The surface this binder covers is a shallow strip with two characters. One side is a greasy patch on neighboring strands, edged by glycines. The other is a loop rich in acidic side chains, with exposed backbone that can take part in hydrogen bonds. The target is a bacterial LexA family protein, perhaps a single domain of it, and the binder is a nanobody.

Target sequence: MAFGGCVRKMCWPDAYPAATYLVRIRGDSLRDLGILDGDIAVVDRSIEARQGQVVVAVVRGEFTAKVLMFEGGIPVLRAANADYPDIRLQPEEDLEVFGVVTSIVCRGLVAA
Starting binder sequence: EVQLVESGGGLVQAGGSLRLSCVASGINLSPYGIAWYRQPPGNERDWVATIWSRLIVYADSVKGRFTVSRDNAKNTLYLQMNSLEPEDTATYYCWDIANDIWGQGTLVTVSS

Numbering runs sequentially along each chain, so it does not follow antibody schemes. Structures and outcomes alike are computed; nothing here has been tested at the bench.

On the target, the greasy patch is L68, F70, I74, P75 and V97, with G72 and G73 at its edge, and the acidic loop is E92, E93, D94 and E96. On the binder, W47, T50, L55 and V57 cover the patch, W52 and I97 reach I74 and P91, and Y32 lies over the acidic loop. Each candidate below alters the best design so far, called the parent.

The first candidate carries W52Y, L55N and A98R. In the parent, W52 packs against I74, P75, L89, Q90 and P91 and hydrogen-bonds to the backbone of E93; L55 sits on L68, F70 and V97, and A98 touches P91. The binding call is a prediction of much weaker binding than the parent's, which stays in place. The model finds no reliable docked arrangement, so there are no new contacts to read. Lost greasy contact at 55 is a plausible cost, but three replacements are tangled together.

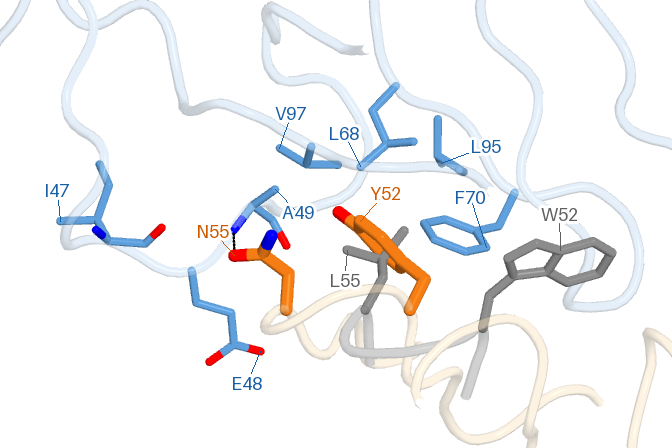
W52Y and L55N beside target residues L68, F70, L95 and V97, with old side chains gray, new ones orange and the target's residues blue. Each close-up shows one of several predicted models, with close polar atoms joined by dashes; the text follows the consensus of the predictions, so the two can differ.

The next candidate pairs L55N with I97Y. I97, in CDR3, packs on I74 and P91, while L55 covers L68, F70 and V97. Introducing the pair is predicted to decrease affinity sharply, and the parent is kept. Again the model offers no dependable pose. Asparagine brings polarity to a greasy patch, which may hurt; what tyrosine does at 97 cannot be told from this pair.

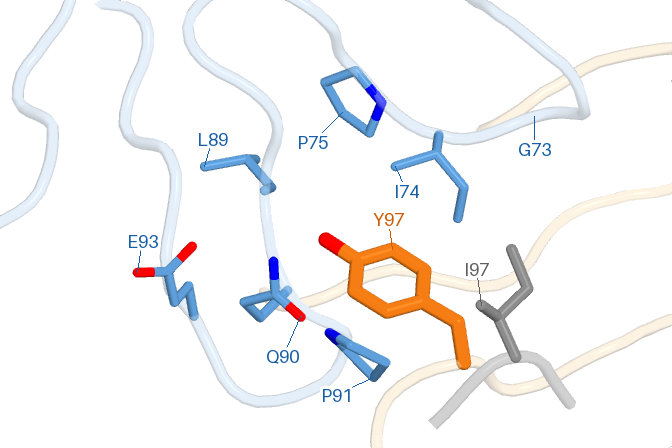
I97Y in CDR3, near target residues I74, L89, Q90 and P91.

Now A98R joins the same two replacements, giving L55N, I97Y and A98R. A98 is a small residue resting on P91, close to the acidic loop. In this binder, the trio is expected to reduce binding greatly, so the parent is unchanged. The placement is too uncertain to show whether arginine finds an acidic partner. Its positive charge could in principle suit this loop, but any such gain does not rescue the trio.

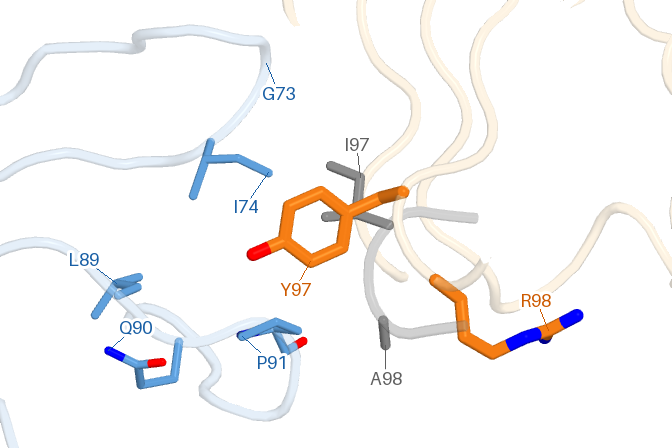
I97Y and A98R near target residues I74, L89, Q90 and P91.

The following candidate makes two replacements in CDR2, T50W and S53D. T50 packs on F70 and G73 and hydrogen-bonds to the backbone of G73; S53 only grazes D94. The binding call is again a prediction of far weaker binding, and the parent stands. No trustworthy interface emerges. Tryptophan is much larger than threonine, and aspartate sets a negative charge near D94, so either could contribute.

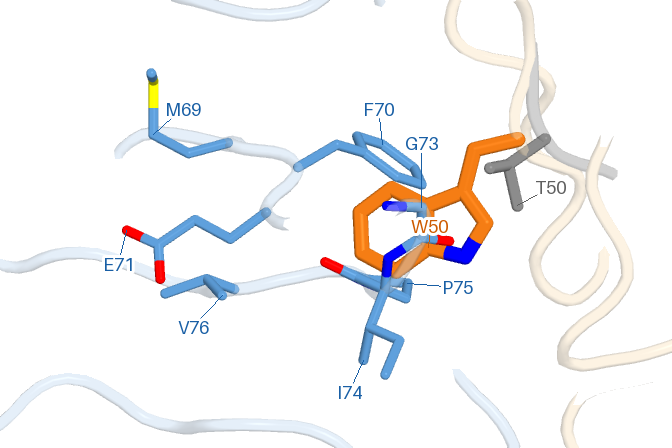
T50W laid onto the earlier design's pose, near target residues F70, G73, I74 and P75.

Next come W52F, V57F and A98G. W52 has its broad packing and its hydrogen bond to the backbone of E93, V57 touches F70, and A98 touches P91. Introducing these replacements is predicted to lower affinity by a large margin; the parent remains. The complex is not confidently placed. Phenylalanine at 52 stays aromatic but has no polar group to replace tryptophan's hydrogen bond, a likely weakness, though the trio hides each share.

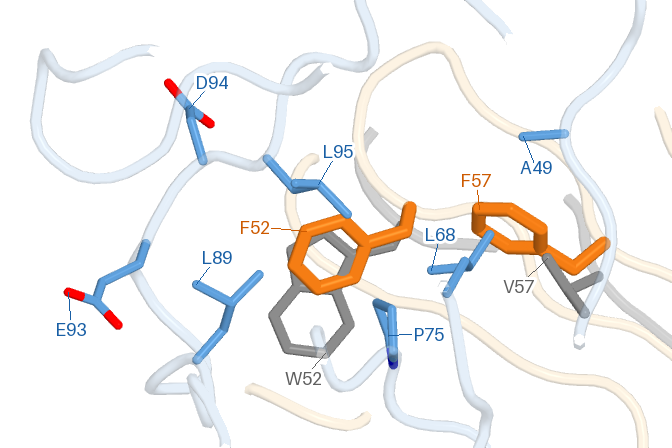
W52F and V57F near target residues L68, P75, L89, E93 and L95.

Another candidate combines W52L with L55W, shrinking one side chain and enlarging its neighbor. W52 spans I74 to P91 and bonds to the backbone of E93; L55 fills the space over L68, F70 and V97. In this binder, the swap is modelled as greatly reducing binding, and the parent is retained. The docking is unresolved. Leucine cannot make tryptophan's hydrogen bond, which probably matters, while the effect of the larger residue at 55 is unclear.

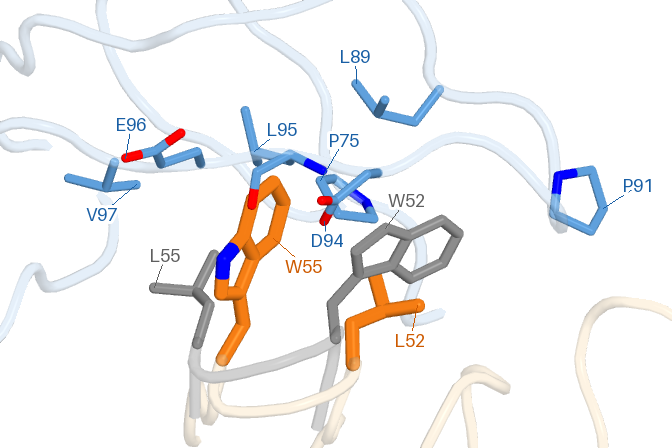
W52L and L55W laid onto the earlier design's pose, near target residues P75, L89, L95 and V97.

Attention moves to charge with Y32D and R54I. Y32, in CDR1, packs on E92, E93 and D94, and R54 only brushes E96. The binding call is much weaker than the parent's, by prediction, so neither replacement is carried forward. The model cannot settle the complex. Aspartate brings a negative charge to an already negative loop, and isoleucine removes a positive one near E96; both changes point toward poorer electrostatics.

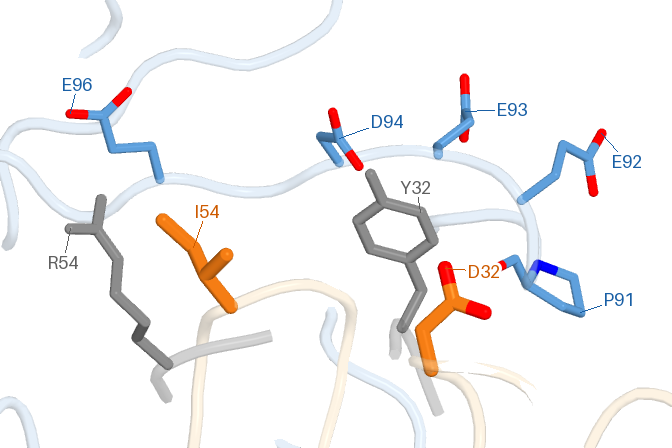
Y32D and R54I near target residues E92, E93, D94 and E96.

S53Y and I56Q come next. Neither old residue does much: S53 lightly meets D94, and I56 lightly meets A49. Introducing the two is nonetheless predicted to cut affinity heavily, and the parent stays. No pose is secure enough to interpret. The old contacts are too slight to explain so large an effect; the extra bulk of tyrosine at 53 is one possibility.

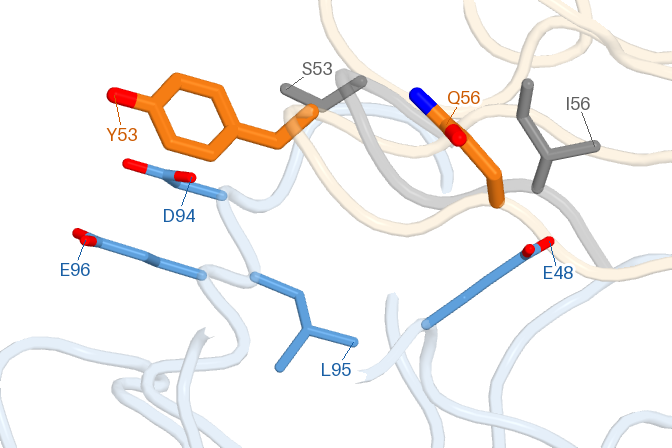
S53Y and I56Q near target residues E48, D94, L95 and E96.

The next candidate joins W52F to A98K. W52 is again the residue with wide packing and a hydrogen bond to the backbone of E93, and A98 rests on P91. In this binder, the two replacements are expected to reduce binding strongly, leaving the parent as it was. The interface cannot be assigned. Losing the hydrogen bond at 52 is again a reasonable suspect, and lysine's positive charge does not make up the difference.

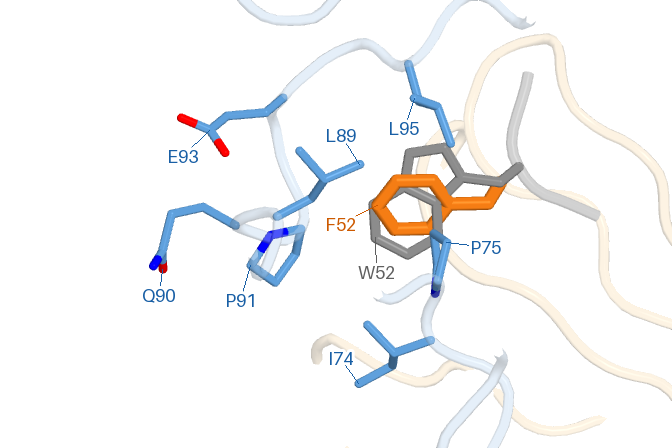
W52F near target residues I74, P75, L89, P91 and E93.

Y32W, L55F and I97A are now tried together. Y32 packs on E92, E93 and D94, L55 on L68, F70 and V97, and I97 on I74 and P91. The binding call is a large predicted weakening relative to the parent, which is kept. The docked position is not reliable. Alanine leaves little side chain to cover I74 and P91, a likely loss, but the two larger aromatics may matter as well.

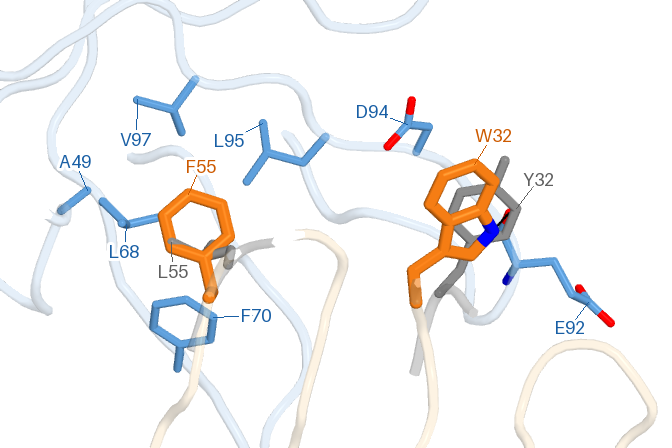
Y32W and L55F near target residues L68, F70, E92, D94 and V97.

L55N returns, this time with I97E. L55 is the greasy contact for L68, F70 and V97, and I97 covers I74 and P91. Introducing this pair is predicted to decrease affinity greatly, and the parent holds. No clear complex forms in the model. Glutamate swaps a greasy contact for a negative charge on a surface that is already acidic nearby, which is probably unfavorable.

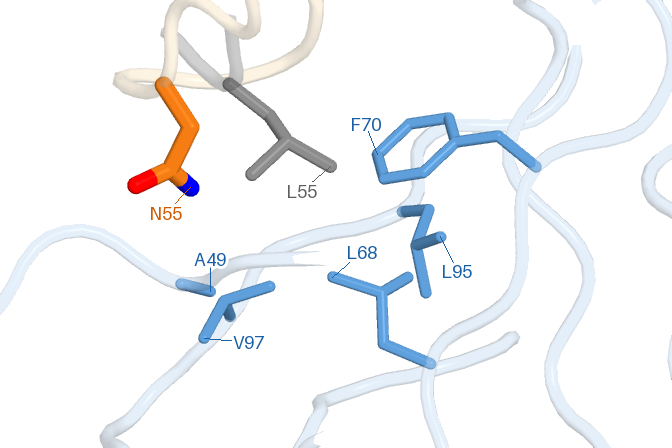
L55N near target residues L68, F70, L95 and V97.

Another candidate sets L55N beside V57F. L55 packs on L68, F70 and V97, while the smaller V57 reaches only F70. In this binder, the pair is predicted to boost binding, and the design becomes the new parent. N55 now hydrogen-bonds to the backbone of L95 and V97 and still packs on V97. F57 spreads over L68, F70, P75, L95 and V97, although T50 loses its packing on F70. A fair inference is that F57 takes over the greasy coverage and frees 55 for polar contacts, but the pair is not tested apart on this background.

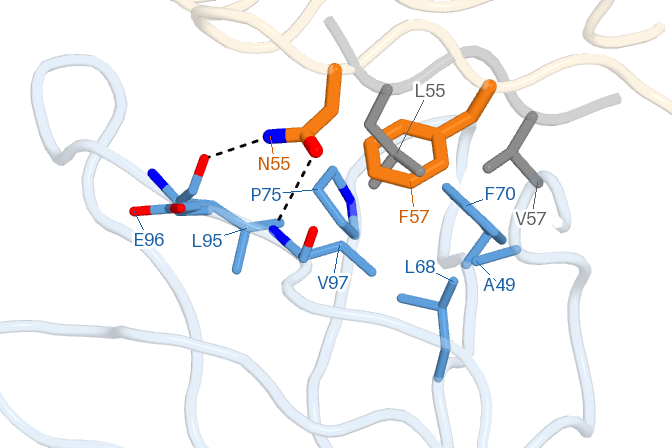
L55N and V57F near target residues L68, F70, P75, L95 and V97.

From this parent, the next candidate carries Y32L, N55D and I97E. Y32 packs on E92, E93 and D94, N55 bonds to the backbone of L95 and V97, and I97 now packs on I74 alone. The binding call is a prediction of far weaker binding, so the parent with N55 and F57 stays. The model loses a confident placement. Two new negative charges near an acidic loop offer a simple explanation, with the loss of tyrosine at 32 a further possibility.

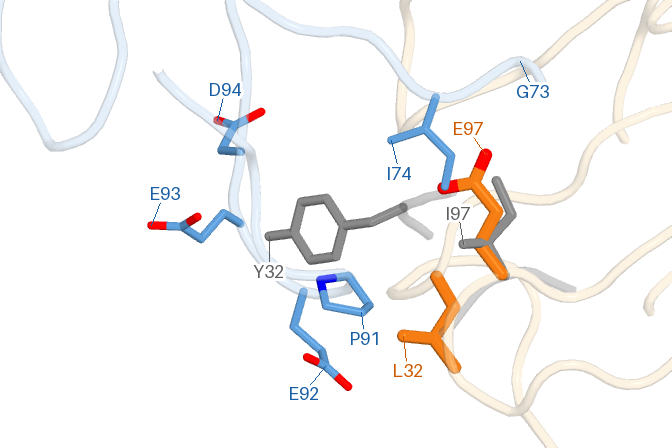
Y32L and I97E laid onto the earlier design's pose, near target residues I74, P91, E92, E93 and D94.

S53T and F57S follow. S53 in this parent hydrogen-bonds to D94, and F57 covers L68, F70, P75, L95 and V97. Introducing them is predicted to lower affinity by a wide margin, and the parent is retained. No dependable contacts remain to describe. Serine is small and polar where phenylalanine covered a greasy patch, so 57 is the likelier source, though S53T is not isolated.

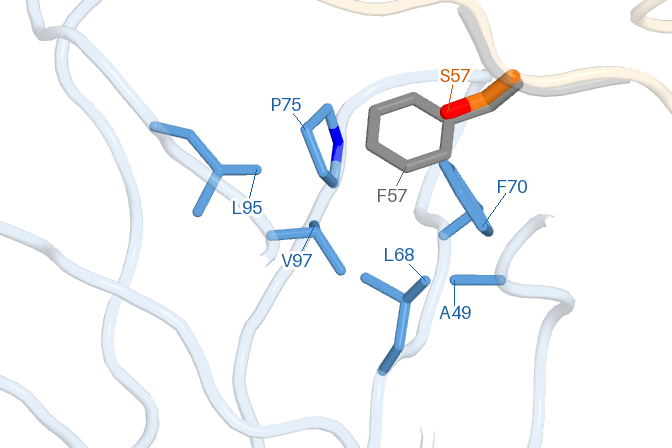
F57S laid onto the earlier design's pose, near target residues L68, F70, P75, L95 and V97.

The next candidate makes N55M, F57M and W95Q. N55 supplies its two backbone hydrogen bonds, F57 its broad greasy cover, and W95 lightly meets G72 and I74. In this binder, the trio is modelled as strongly reducing binding; the parent is unchanged. The complex has no settled pose. Methionine is greasy but cannot replace asparagine's hydrogen bonds, and it lacks phenylalanine's aromatic ring. Either loss could contribute.

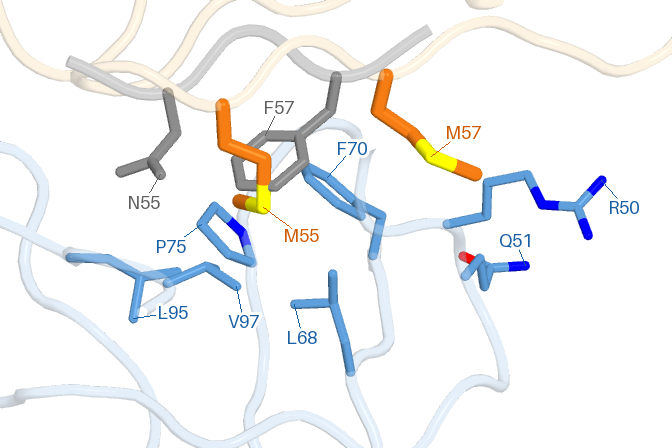
N55M and F57M near target residues L68, F70, P75, L95 and V97.

Y32H, N55L and I97L come next. Y32 lies on E92, E93 and D94, N55 bonds to the backbone of L95 and V97, and I97 packs on I74. The binding call is weaker than the parent's, a plain predicted loss, so the parent stays. Here the pose can be read. H32 adds P91 and a hydrogen bond to the backbone of E92, L97 adds P91, and D60 forms a salt bridge with R50. L55, however, only packs, on L95, E96 and V97, while F57 loses L95 and V97 and Y37 loses G72. The missing hydrogen bonds at 55 probably outweigh the gains.

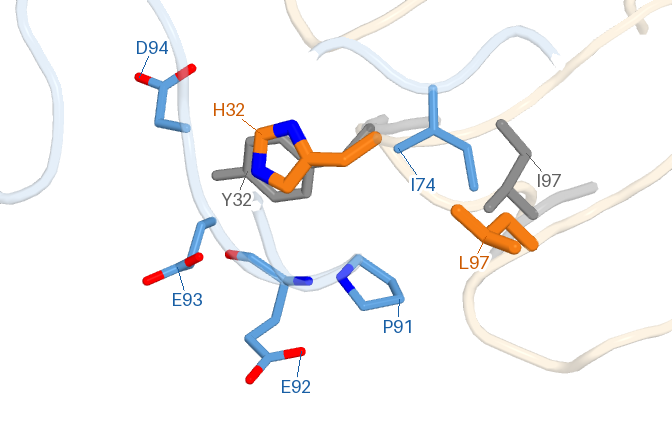
Y32H and I97L near target residues I74, P91, E92, E93 and D94.

The following candidate pairs R54Y with N55V. R54 forms a salt bridge with E96 in this parent, and N55 makes its hydrogen bonds to the backbone of L95 and V97. Introducing both is predicted to decrease affinity, and the parent is kept. Y54 finds no steady partner, V55 keeps only packing on V97, and Y37 no longer packs on G72. Lost polar and charged contacts fit the result, without showing which replacement costs more.

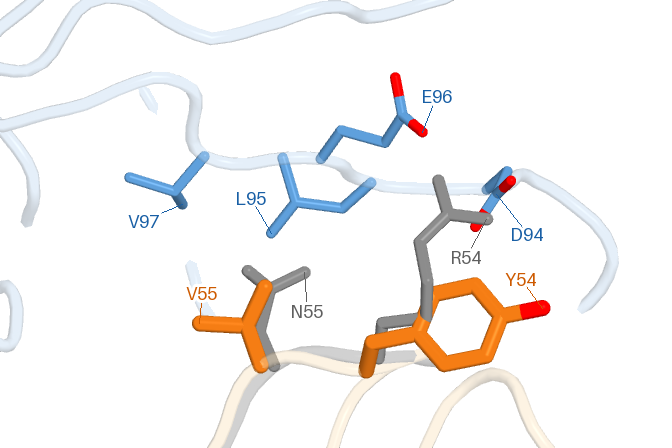
R54Y and N55V near target residues D94, L95, E96 and V97.

Now I34V, I97Y and A98R are made together. I34 has no steady target contact, I97 packs on I74, and A98 rests on P91. In this binder, the trio is expected to boost binding, and it is carried into a new parent. Y97 packs on I74 and P91 and hydrogen-bonds to the backbone of L89, while R98 packs on P91 and E92. Y37 loses a hydrogen bond to the backbone of G73, and W52 loses P91. Tyrosine's mix of ring and polar group is a likely asset, though the trio shares the credit.

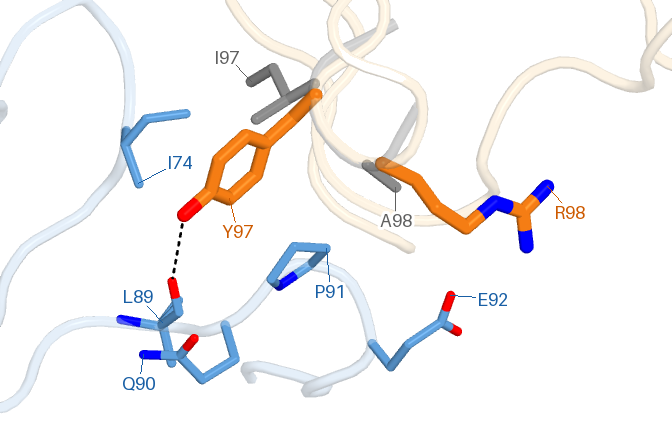
I97Y and A98R near target residues I74, L89, Q90, P91 and E92.

The next candidate combines W52Y with R54K. W52 packs on I74, P75, L89, Q90 and L95 and bonds to the backbone of E93; R54 only skims E96. The binding call is stronger than the parent's, by prediction, and both replacements are kept. Y52 holds I74, P75, L89 and L95 and hydrogen-bonds to the backbone of both Q90 and E93. Y97 gains packing on Q90, while F57 loses L95, R98 loses E92, and K54 has no steady contact. The extra hydrogen bond at 52 is the clearest possible reason.

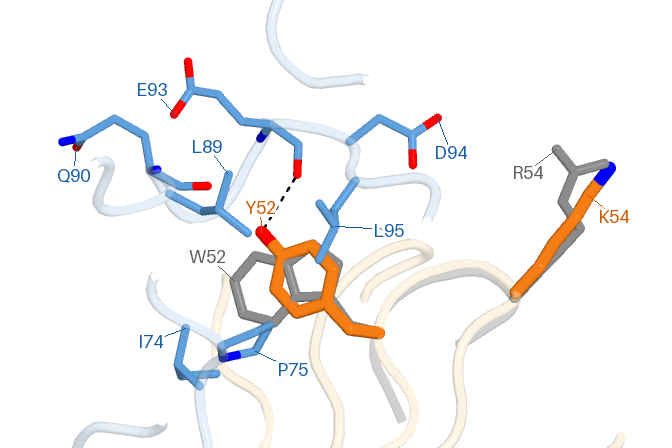
W52Y and R54K near target residues I74, P75, L89, Q90, E93 and L95.

This last candidate is the best design overall. It is predicted to bind far better than the starting binder, with moderate confidence in its modelled interface.

Final binder sequence: EVQLVESGGGLVQAGGSLRLSCVASGINLSPYGVAWYRQPPGNERDWVATIYSKNIFYADSVKGRFTVSRDNAKNTLYLQMNSLEPEDTATYYCWDYRNDIWGQGTLVTVSS

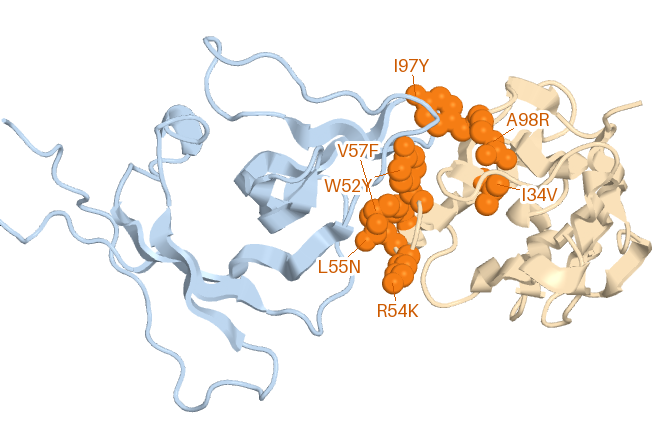
The whole final complex, target pale blue and binder pale orange, with the side chains that differ from the start shown as orange spheres.

What this target wants, as far as the predictions show, is greasy cover on the strands and side chains that can hydrogen-bond to the loop's backbone. Position 57 favors a large aromatic: F57 covers L68, F70, P75 and V97, and serine or methionine there appears only in weaker candidates. Position 55 favors asparagine once F57 is present, since N55 reaches the backbone of L95 and V97. Beside V57, the same asparagine appears only in losing combinations, so the two positions are best considered together.

Positions 52 and 97 favor tyrosine, which can pack and hydrogen-bond at once: Y52 to the backbone of Q90 and E93, Y97 to that of L89. Both also appear in losing candidates built without F57, so their value seems to depend on context. Phenylalanine and leucine at 52, and glutamate and alanine at 97, occur only in weaker combinations.

Y32 is worth keeping against E92, E93 and D94, as none of its replacements accompanies a gain. T50 and S53 supply smaller polar contacts, to the backbone of G73 and to D94, and the larger or acidic side chains tried there do not help. Framework residues Y37 and W47 also contribute, at G72, G73 and F70, but are never varied. Arginine at 98 is compatible with the best design, but its own contribution is unproven, as is that of lysine at 54.

The predictions advise against adding negative charge near the acidic loop, giving up hydrogen bonds at 52 or 55, or stripping the greasy cover from 57. One loose end remains: the binder's K63 lies close to the target's R50, and two like charges there may be a place to improve.